Side-chain swaps in a minibinder against an L,D-TPase catalytic domain-containing protein

The target was an L,D-TPase catalytic domain-containing protein.

Target sequence: MLLFSVLIFIFSFNNAFAYETADLVIVIKSKRVMFLMKEGKILKAYRVALGKNPSGRKTSQGDGKTPEGRYYIVGRNPNSSFYKALKISYPNEKDIEQAARLKVNPGGGIMIHGLSKKVEYLGKYHIIDDWTEGCIAVTNEEMDEIWRMVPDGTTIEILP

Starting binder sequence: SMTDEEYKKKLEGMSSIEILAEAVVLMSEMDFVTPKNQKKLDELSEALEKLIGQFDFSSKEMRKELIDLKVKARRVLREAAQE

A model of the two together, with the target as the first chain:
Amino acid sequence: MLLFSVLIFIFSFNNAFAYETADLVIVIKSKRVMFLMKEGKILKAYRVALGKNPSGRKTSQGDGKTPEGRYYIVGRNPNSSFYKALKISYPNEKDIEQAARLKVNPGGGIMIHGLSKKVEYLGKYHIIDDWTEGCIAVTNEEMDEIWRMVPDGTTIEILP
Amino acid sequence: SMTDEEYKKKLEGMSSIEILAEAVVLMSEMDFVTPKNQKKLDELSEALEKLIGQFDFSSKEMRKELIDLKVKARRVLREAAQE
Repeated sequence: MLLFSVLIFIFSFNNAFAYETADLVIVIKSKRVMFLMKEGKILKAYRVALGKNPSGRKTSQGDGKTPEGRYYIVGRNPNSSFYKALKISYPNEKDIEQAARLKVNPGGGIMIHGLSKKVEYLGKYHIIDDWTEGCIAVTNEEMDEIWRMVPDGTTIEILP
Repeated sequence: SMTDEEYKKKLEGMSSIEILAEAVVLMSEMDFVTPKNQKKLDELSEALEKLIGQFDFSSKEMRKELIDLKVKARRVLREAAQE
């Protein structure tokens, strides 16, 4: 029997931090965990799915990798095919320089997003595999929290 | 296959944010427990939850507490998974 504990993670942090907005987002790719931070304290923690080729930083369009580095939240789409999406400022200067050296297109369109209606039924089980093309995926309930708690301009650090 | 002491030393070589991330993963996994261990796992999950929510990255004492609790929780979860 499987027990679903999306509520355990949400419950753990929601009651203490519902009134605050994040000033930093940290993604640890090797652990598939994203933290919302405020003044050095953890507000929320989520398990995430990454790009289908999760090892190493993204170098080119279509490589299935999630970026590594420092970025910012630079836009939002309330009508995403993946429910809701926050746009990350990929590529940064380092990514652009790397793509130029490799003579490739660095790509773009890296988001934090929810689940499409087609796979919404998976809920928290969506993280069994890394299934995106490079985006960072959460459940729709988690995306609603992130949407509310992460202002445009917030720094996101994506670590290996 | 790693012993508790080997695991503790592994954690001691990691940054606190990495250890916290692994604790979040462990708490998620605790949802797949058998009934006979549920109370102990609930207590450990609550303790981890409280420590994560109040974690002070400058505190050596809280880092030690996190490592010790993570080692204990891993052991209990592995025991609960054995049948």

All structures and binding changes described here were predicted by computation, and none was measured.

The first step applied A21M+F57V to the starting binder. A21, in helix 2, had rested against target K31, V33 and F35, and the loop residue F57 against target M37 and I42. The variant ranked far lower than this parent. No reliable complex was predicted. Crowding at position 21 or lost nonpolar surface at 57 could each have been responsible.

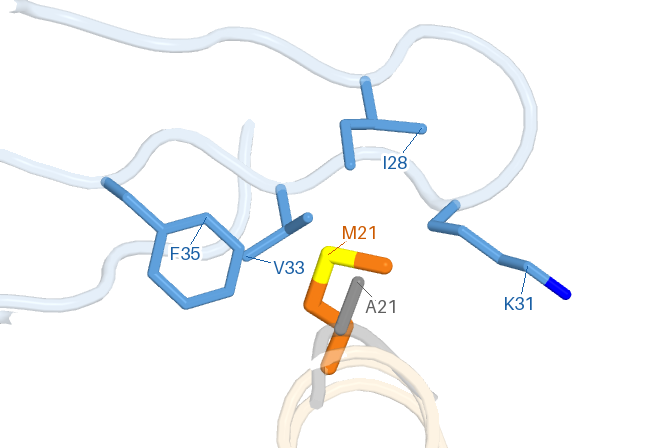
A21M near target I28, K31, V33 and F35, with the old side chain gray, the new one orange and target residues blue. Only one of the repeated predictions is pictured each time, with dashes for its possible hydrogen bonds; a bond that most other predictions lack is treated as absent in the text.

G53F altered a helix 3 glycine that had only grazed target I42. It outperformed the parent in silico and replaced it. The new ring lay against target I42, L43 and K44, probably covering strand surface that glycine, with no side chain, had left open.

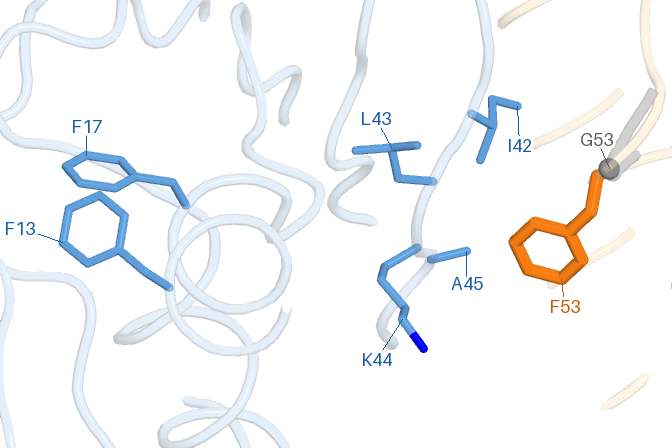
G53F with target I42, L43, K44 and A45, along with F13 and F17.

Next came V25L, at a helix 2 valine that leaned on target R47. This swap ranked lower and was dropped. Leucine still met R47, so the contacts did not explain the decline.

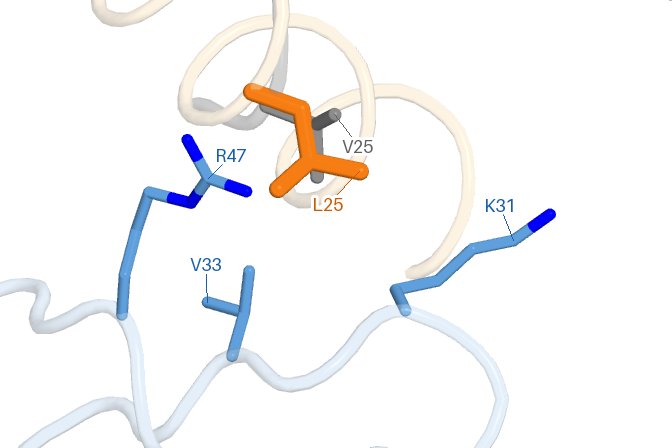
V25L beside target K31, V33 and R47.

E46K reversed the charge of a helix 3 residue with no persistent target contact. The ranking was essentially unchanged, and the parent was kept. Lysine also stayed clear of the target, which suggested that charge mattered little here.

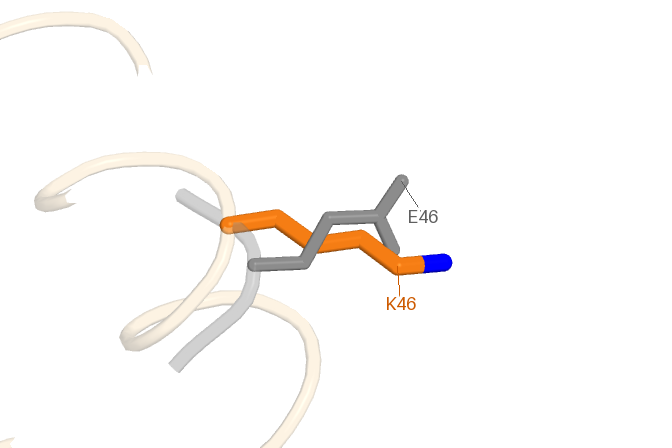
E46K, with no target residue near enough to draw.

A21I replaced the alanine facing target K31, V33 and F35. On its own, it underperformed by a wide margin in silico. The binder could not be placed with confidence, plausibly because a branched side chain did not fit where a methyl group had sufficed.

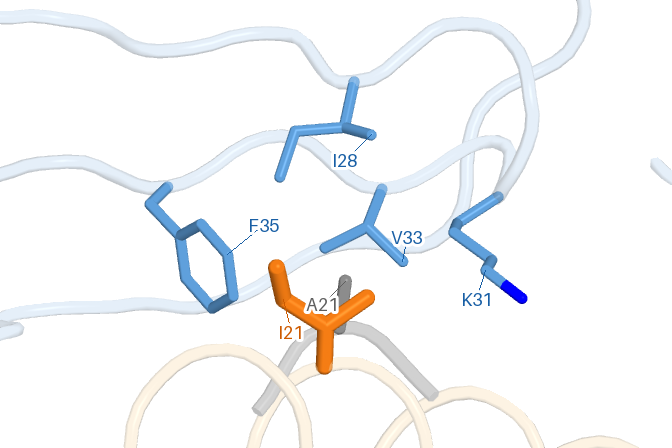
A21I among target I28, K31, V33 and F35.

E22D+I52V shortened two side chains. E22, in helix 2, had lain against target K31 and formed a salt bridge with it, while I52, in helix 3, had touched target I42. The pair ranked about level with the parent and was not adopted. Both shorter residues kept those interactions, apparently because they preserved charge and nonpolar character, although binder F55 lost its backbone hydrogen bond to target K41.

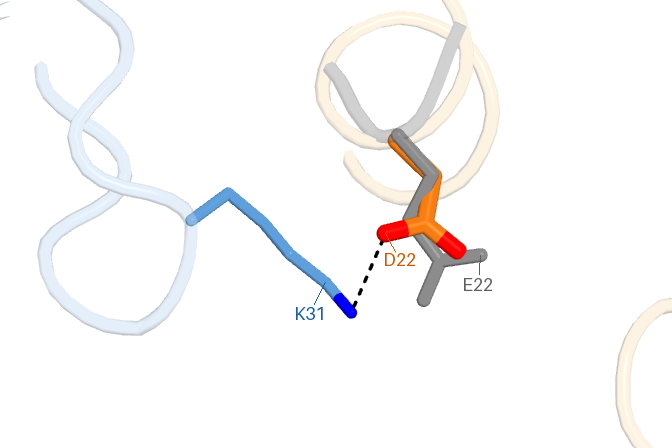
E22D next to target K31.

In the following step, E22K put a positive charge in place of the glutamate paired with target K31. It ranked far below the parent and gave no dependable pose. Since aspartate had been tolerated, the likely cause was the exchange of a salt bridge for repulsion between two lysines.

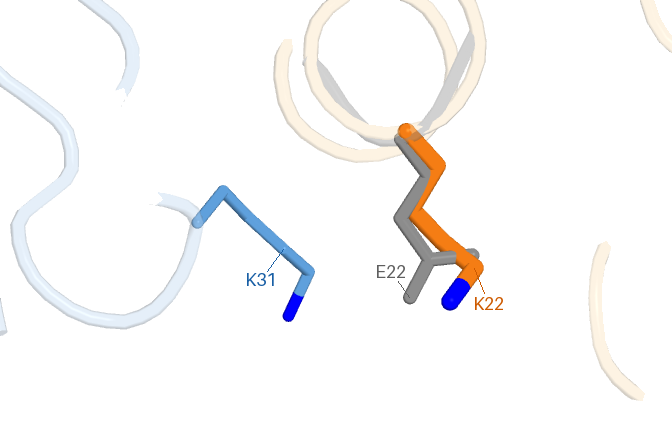
E22K and target K31.

F57E changed the loop phenylalanine, which in this parent contacted target M37. The result was a much lower ranking. The predicted placement was uncertain, and a carboxylate was presumably a poor substitute for an aromatic ring beside nonpolar methionine.

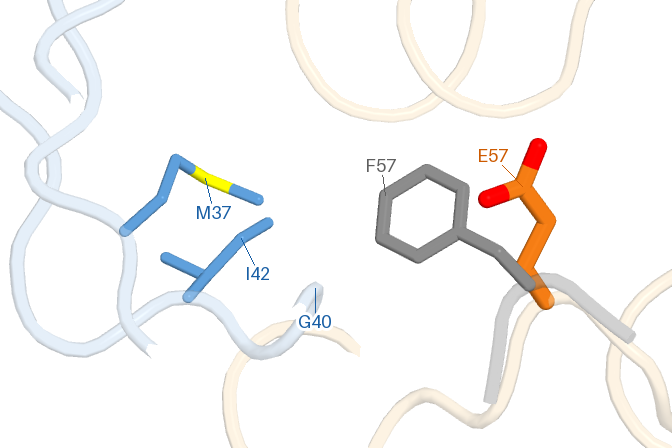
F57E near target M37, G40 and I42.

F53I+F55R exchanged two phenylalanines. F53 had covered target I42, L43 and K44, and the loop residue F55 had made a backbone hydrogen bond to target K41. This variant heavily underperformed the parent in silico and yielded no trustworthy complex. Isoleucine may have covered the strand less well, or arginine may have been unwelcome near the target's lysines, but the effects could not be separated.

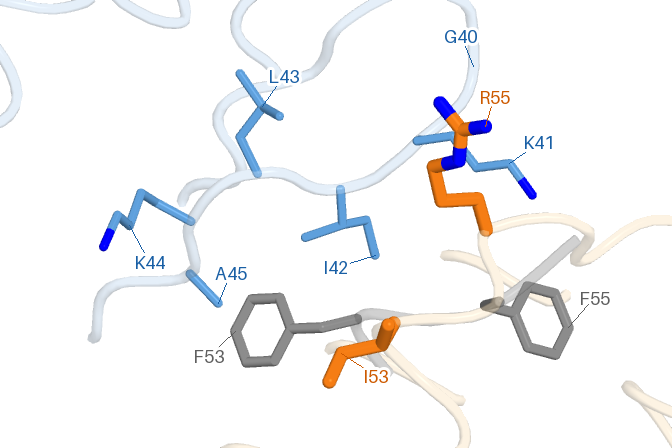
F53I+F55R laid onto the parent's pose, with target G40 through A45.

A21G+E22D trimmed both the alanine set against target K31, V33 and F35 and the glutamate bridged to K31. The combination ranked far lower. D22 kept the salt bridge, but G21 only brushed target I28, K31, V33 and F35. Binder I17 traded target I28 for I26, and binder F55 lost its hydrogen bond to target K41. Because E22D had been tolerated alongside I52V, suspicion fell on glycine, which removed the methyl group and tends to destabilize helices.

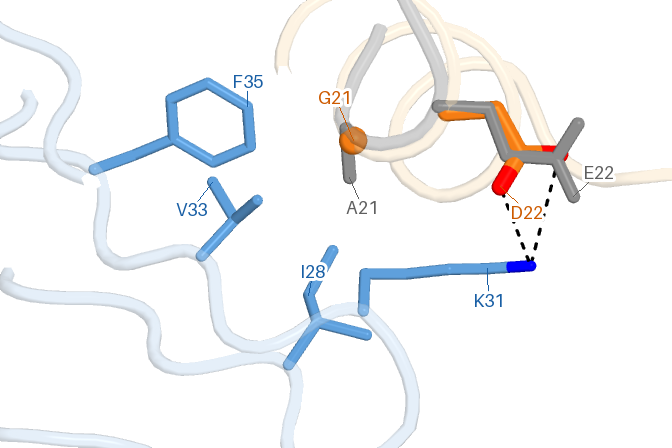
A21G+E22D with target I28, K31, V33 and F35.

With A21L, leucine took the place of the same alanine at target K31, V33 and F35. It fell far below the parent in the ranking, and no pose could be assigned reliably. Every variant with a larger or smaller residue here had fared badly, consistent with a space sized for alanine.

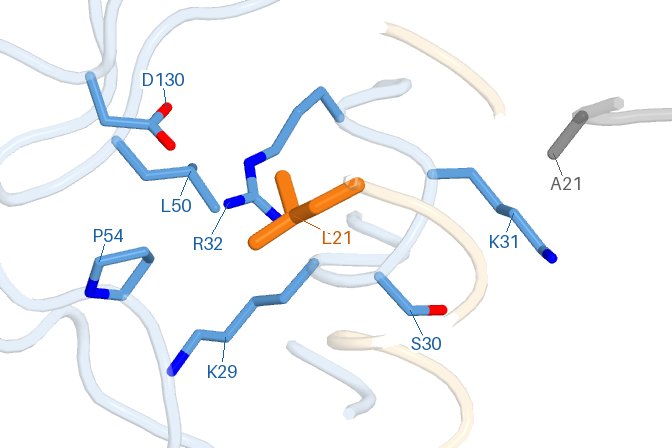
A21L laid onto the parent's pose, with target K29, S30, K31, R32, L50, P54 and D130.

L41M changed a binder leucine in helix 3 that made no lasting contact with the target. It strongly outperformed the parent in silico and was carried forward with G53F. Methionine made no stable target contact either, leaving the gain unexplained by the interface. An effect on the binder's own packing was one possibility.

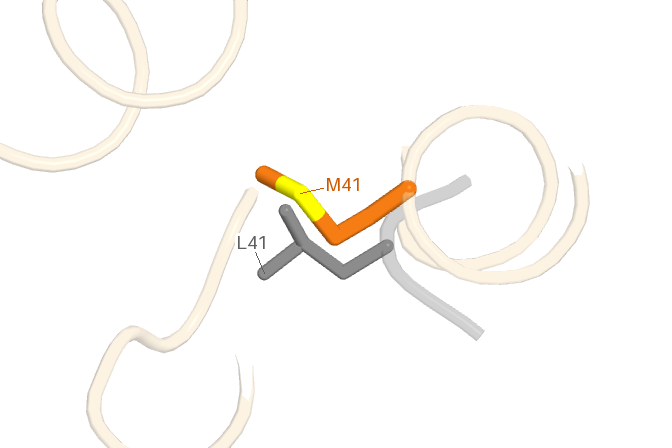
Binder L41M, with no target residue within drawing range.

Q54S shortened a helix 3 glutamine that lightly touched target K41. The parent ranked higher and was retained. Serine kept the same marginal contact, so the interface offered no clear cause, though serine is generally less suited to a helix.

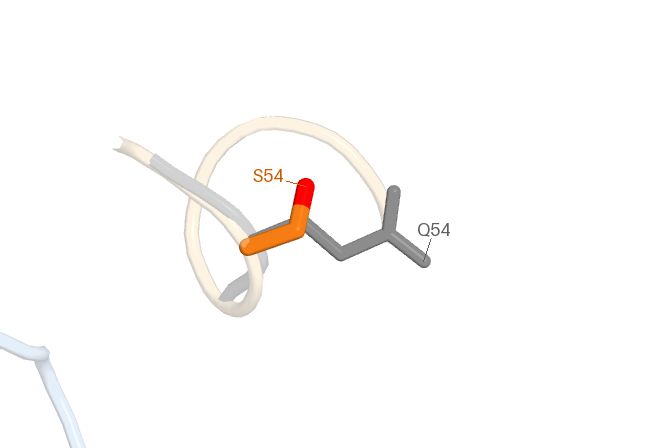
Q54S, shown without target residues because none was close enough.

V24N introduced an amide at a helix 2 valine nestled against target V33, F35 and A45. The variant ranked much lower, with no credible pose. Asparagine probably could not satisfy its hydrogen-bonding groups on this hydrophobic patch.

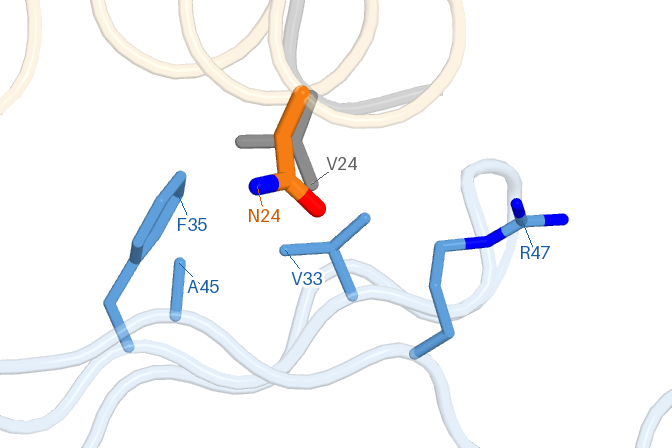
V24N facing target V33, F35, A45 and R47.

E22D+F32M combined two helix 2 swaps, at the glutamate paired with target K31 and at a phenylalanine resting on target Y125. This design ranked higher and became the parent. D22 preserved the contact and salt bridge with K31, whereas M32 had no consistent target partner. The contacts therefore did not account for the gain, and neither swap had been tested alone.

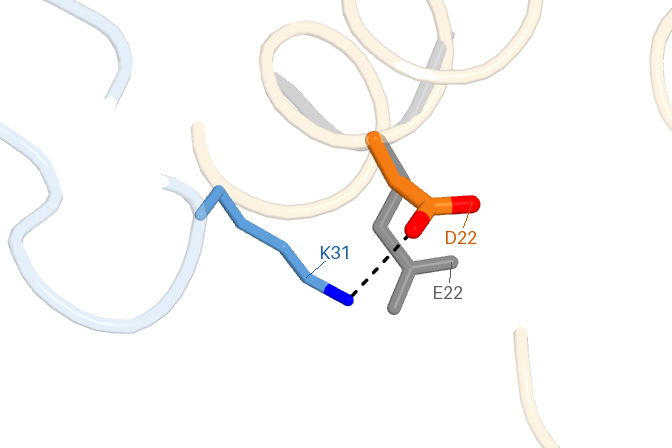
E22D alongside target K31.

E18D+L20V also lay in helix 2, where E18 had skimmed target K31 and L20 had pressed against target I42. In silico, the pair underperformed badly. The pose shifted, with V20 now meeting target F35 and D18 faintly touching target I28 and K31. Binder A21, V24 and V25 lost target I28, F35 and K31, respectively. Binder V24 gained target R47, binder M32 reached target Y125, and binder Q54 formed a backbone-to-backbone hydrogen bond with target I42. These gains evidently did not offset the disturbed packing, though neither swap could be singled out.

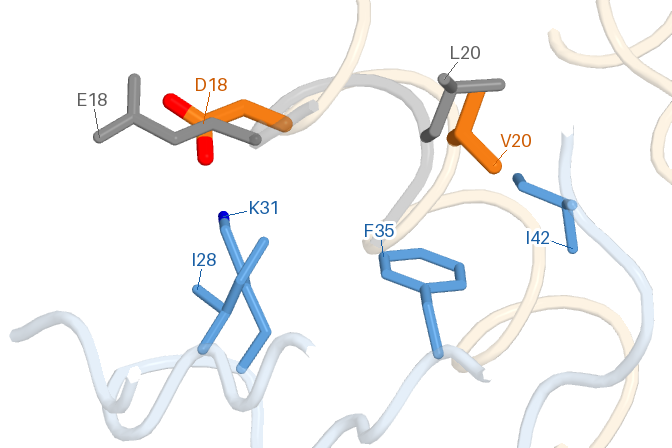
E18D+L20V with target I28, K31, F35 and I42.

F53G+Q54E removed the ring lying across target I42, L43 and K44 and changed the glutamine at the fringe of target K41. The variant ranked below the parent and was set aside. E54 made a backbone hydrogen bond to K41, but G53 retained only slight contact with I42. Loss of the ring was the likelier cause, given the earlier benefit of G53F alone.

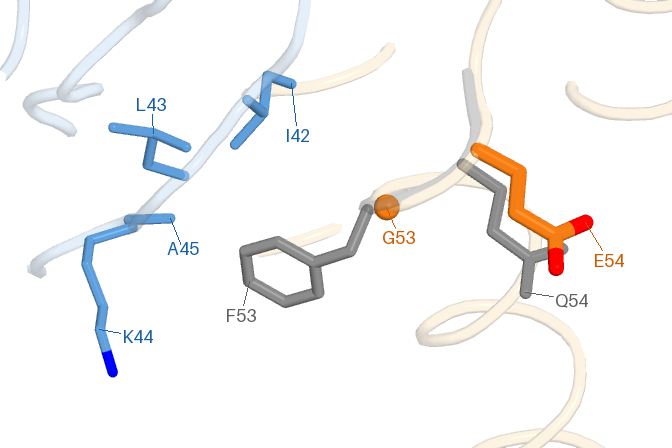
F53G+Q54E beside target I42, L43, K44 and A45.

The best design overall carried E22D+F32M+L41M+G53F. It ranked far higher than the starting binder, and its interface was predicted with confidence.

Final binder sequence: SMTDEEYKKKLEGMSSIEILADAVVLMSEMDMVTPKNQKKMDELSEALEKLIFQFDFSSKEMRKELIDLKVKARRVLREAAQE

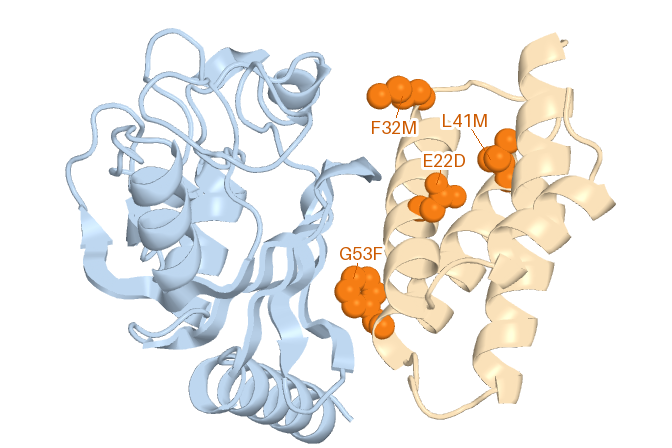
The final complex, with the target pale blue, the binder pale orange and side chains differing from the start as orange spheres.

Overall, the predictions favored close nonpolar packing on the target's strands. Binder helix 2 supplied much of it, with I17, A21 and V24 covering target I26, I28, V33, F35 and A45. Position 21 was best left as alanine and position 24 nonpolar, while valine was preferred to leucine at 25, beside target K31 and R47. Nearby, binder L20 and I52 met target I42, an aromatic ring at binder 53 spanned target I42 to K44, and binder F57 covered target M37.

Around this core, the predictions favored an acid of either length at binder 22, opposite target K31. The best design also kept hydrogen bonds from binder S28 to target R47 and from binder F55 to target K41 (a backbone bond), plus a salt bridge from binder D31 to target K124, although none was tested in isolation. Methionine at binder 41 was favored without any steady target contact. The changes to avoid, by prediction, were added bulk or probably glycine at binder 21, a positive charge at 22, and polar or charged side chains on the hydrophobic patches met by 24 and 57.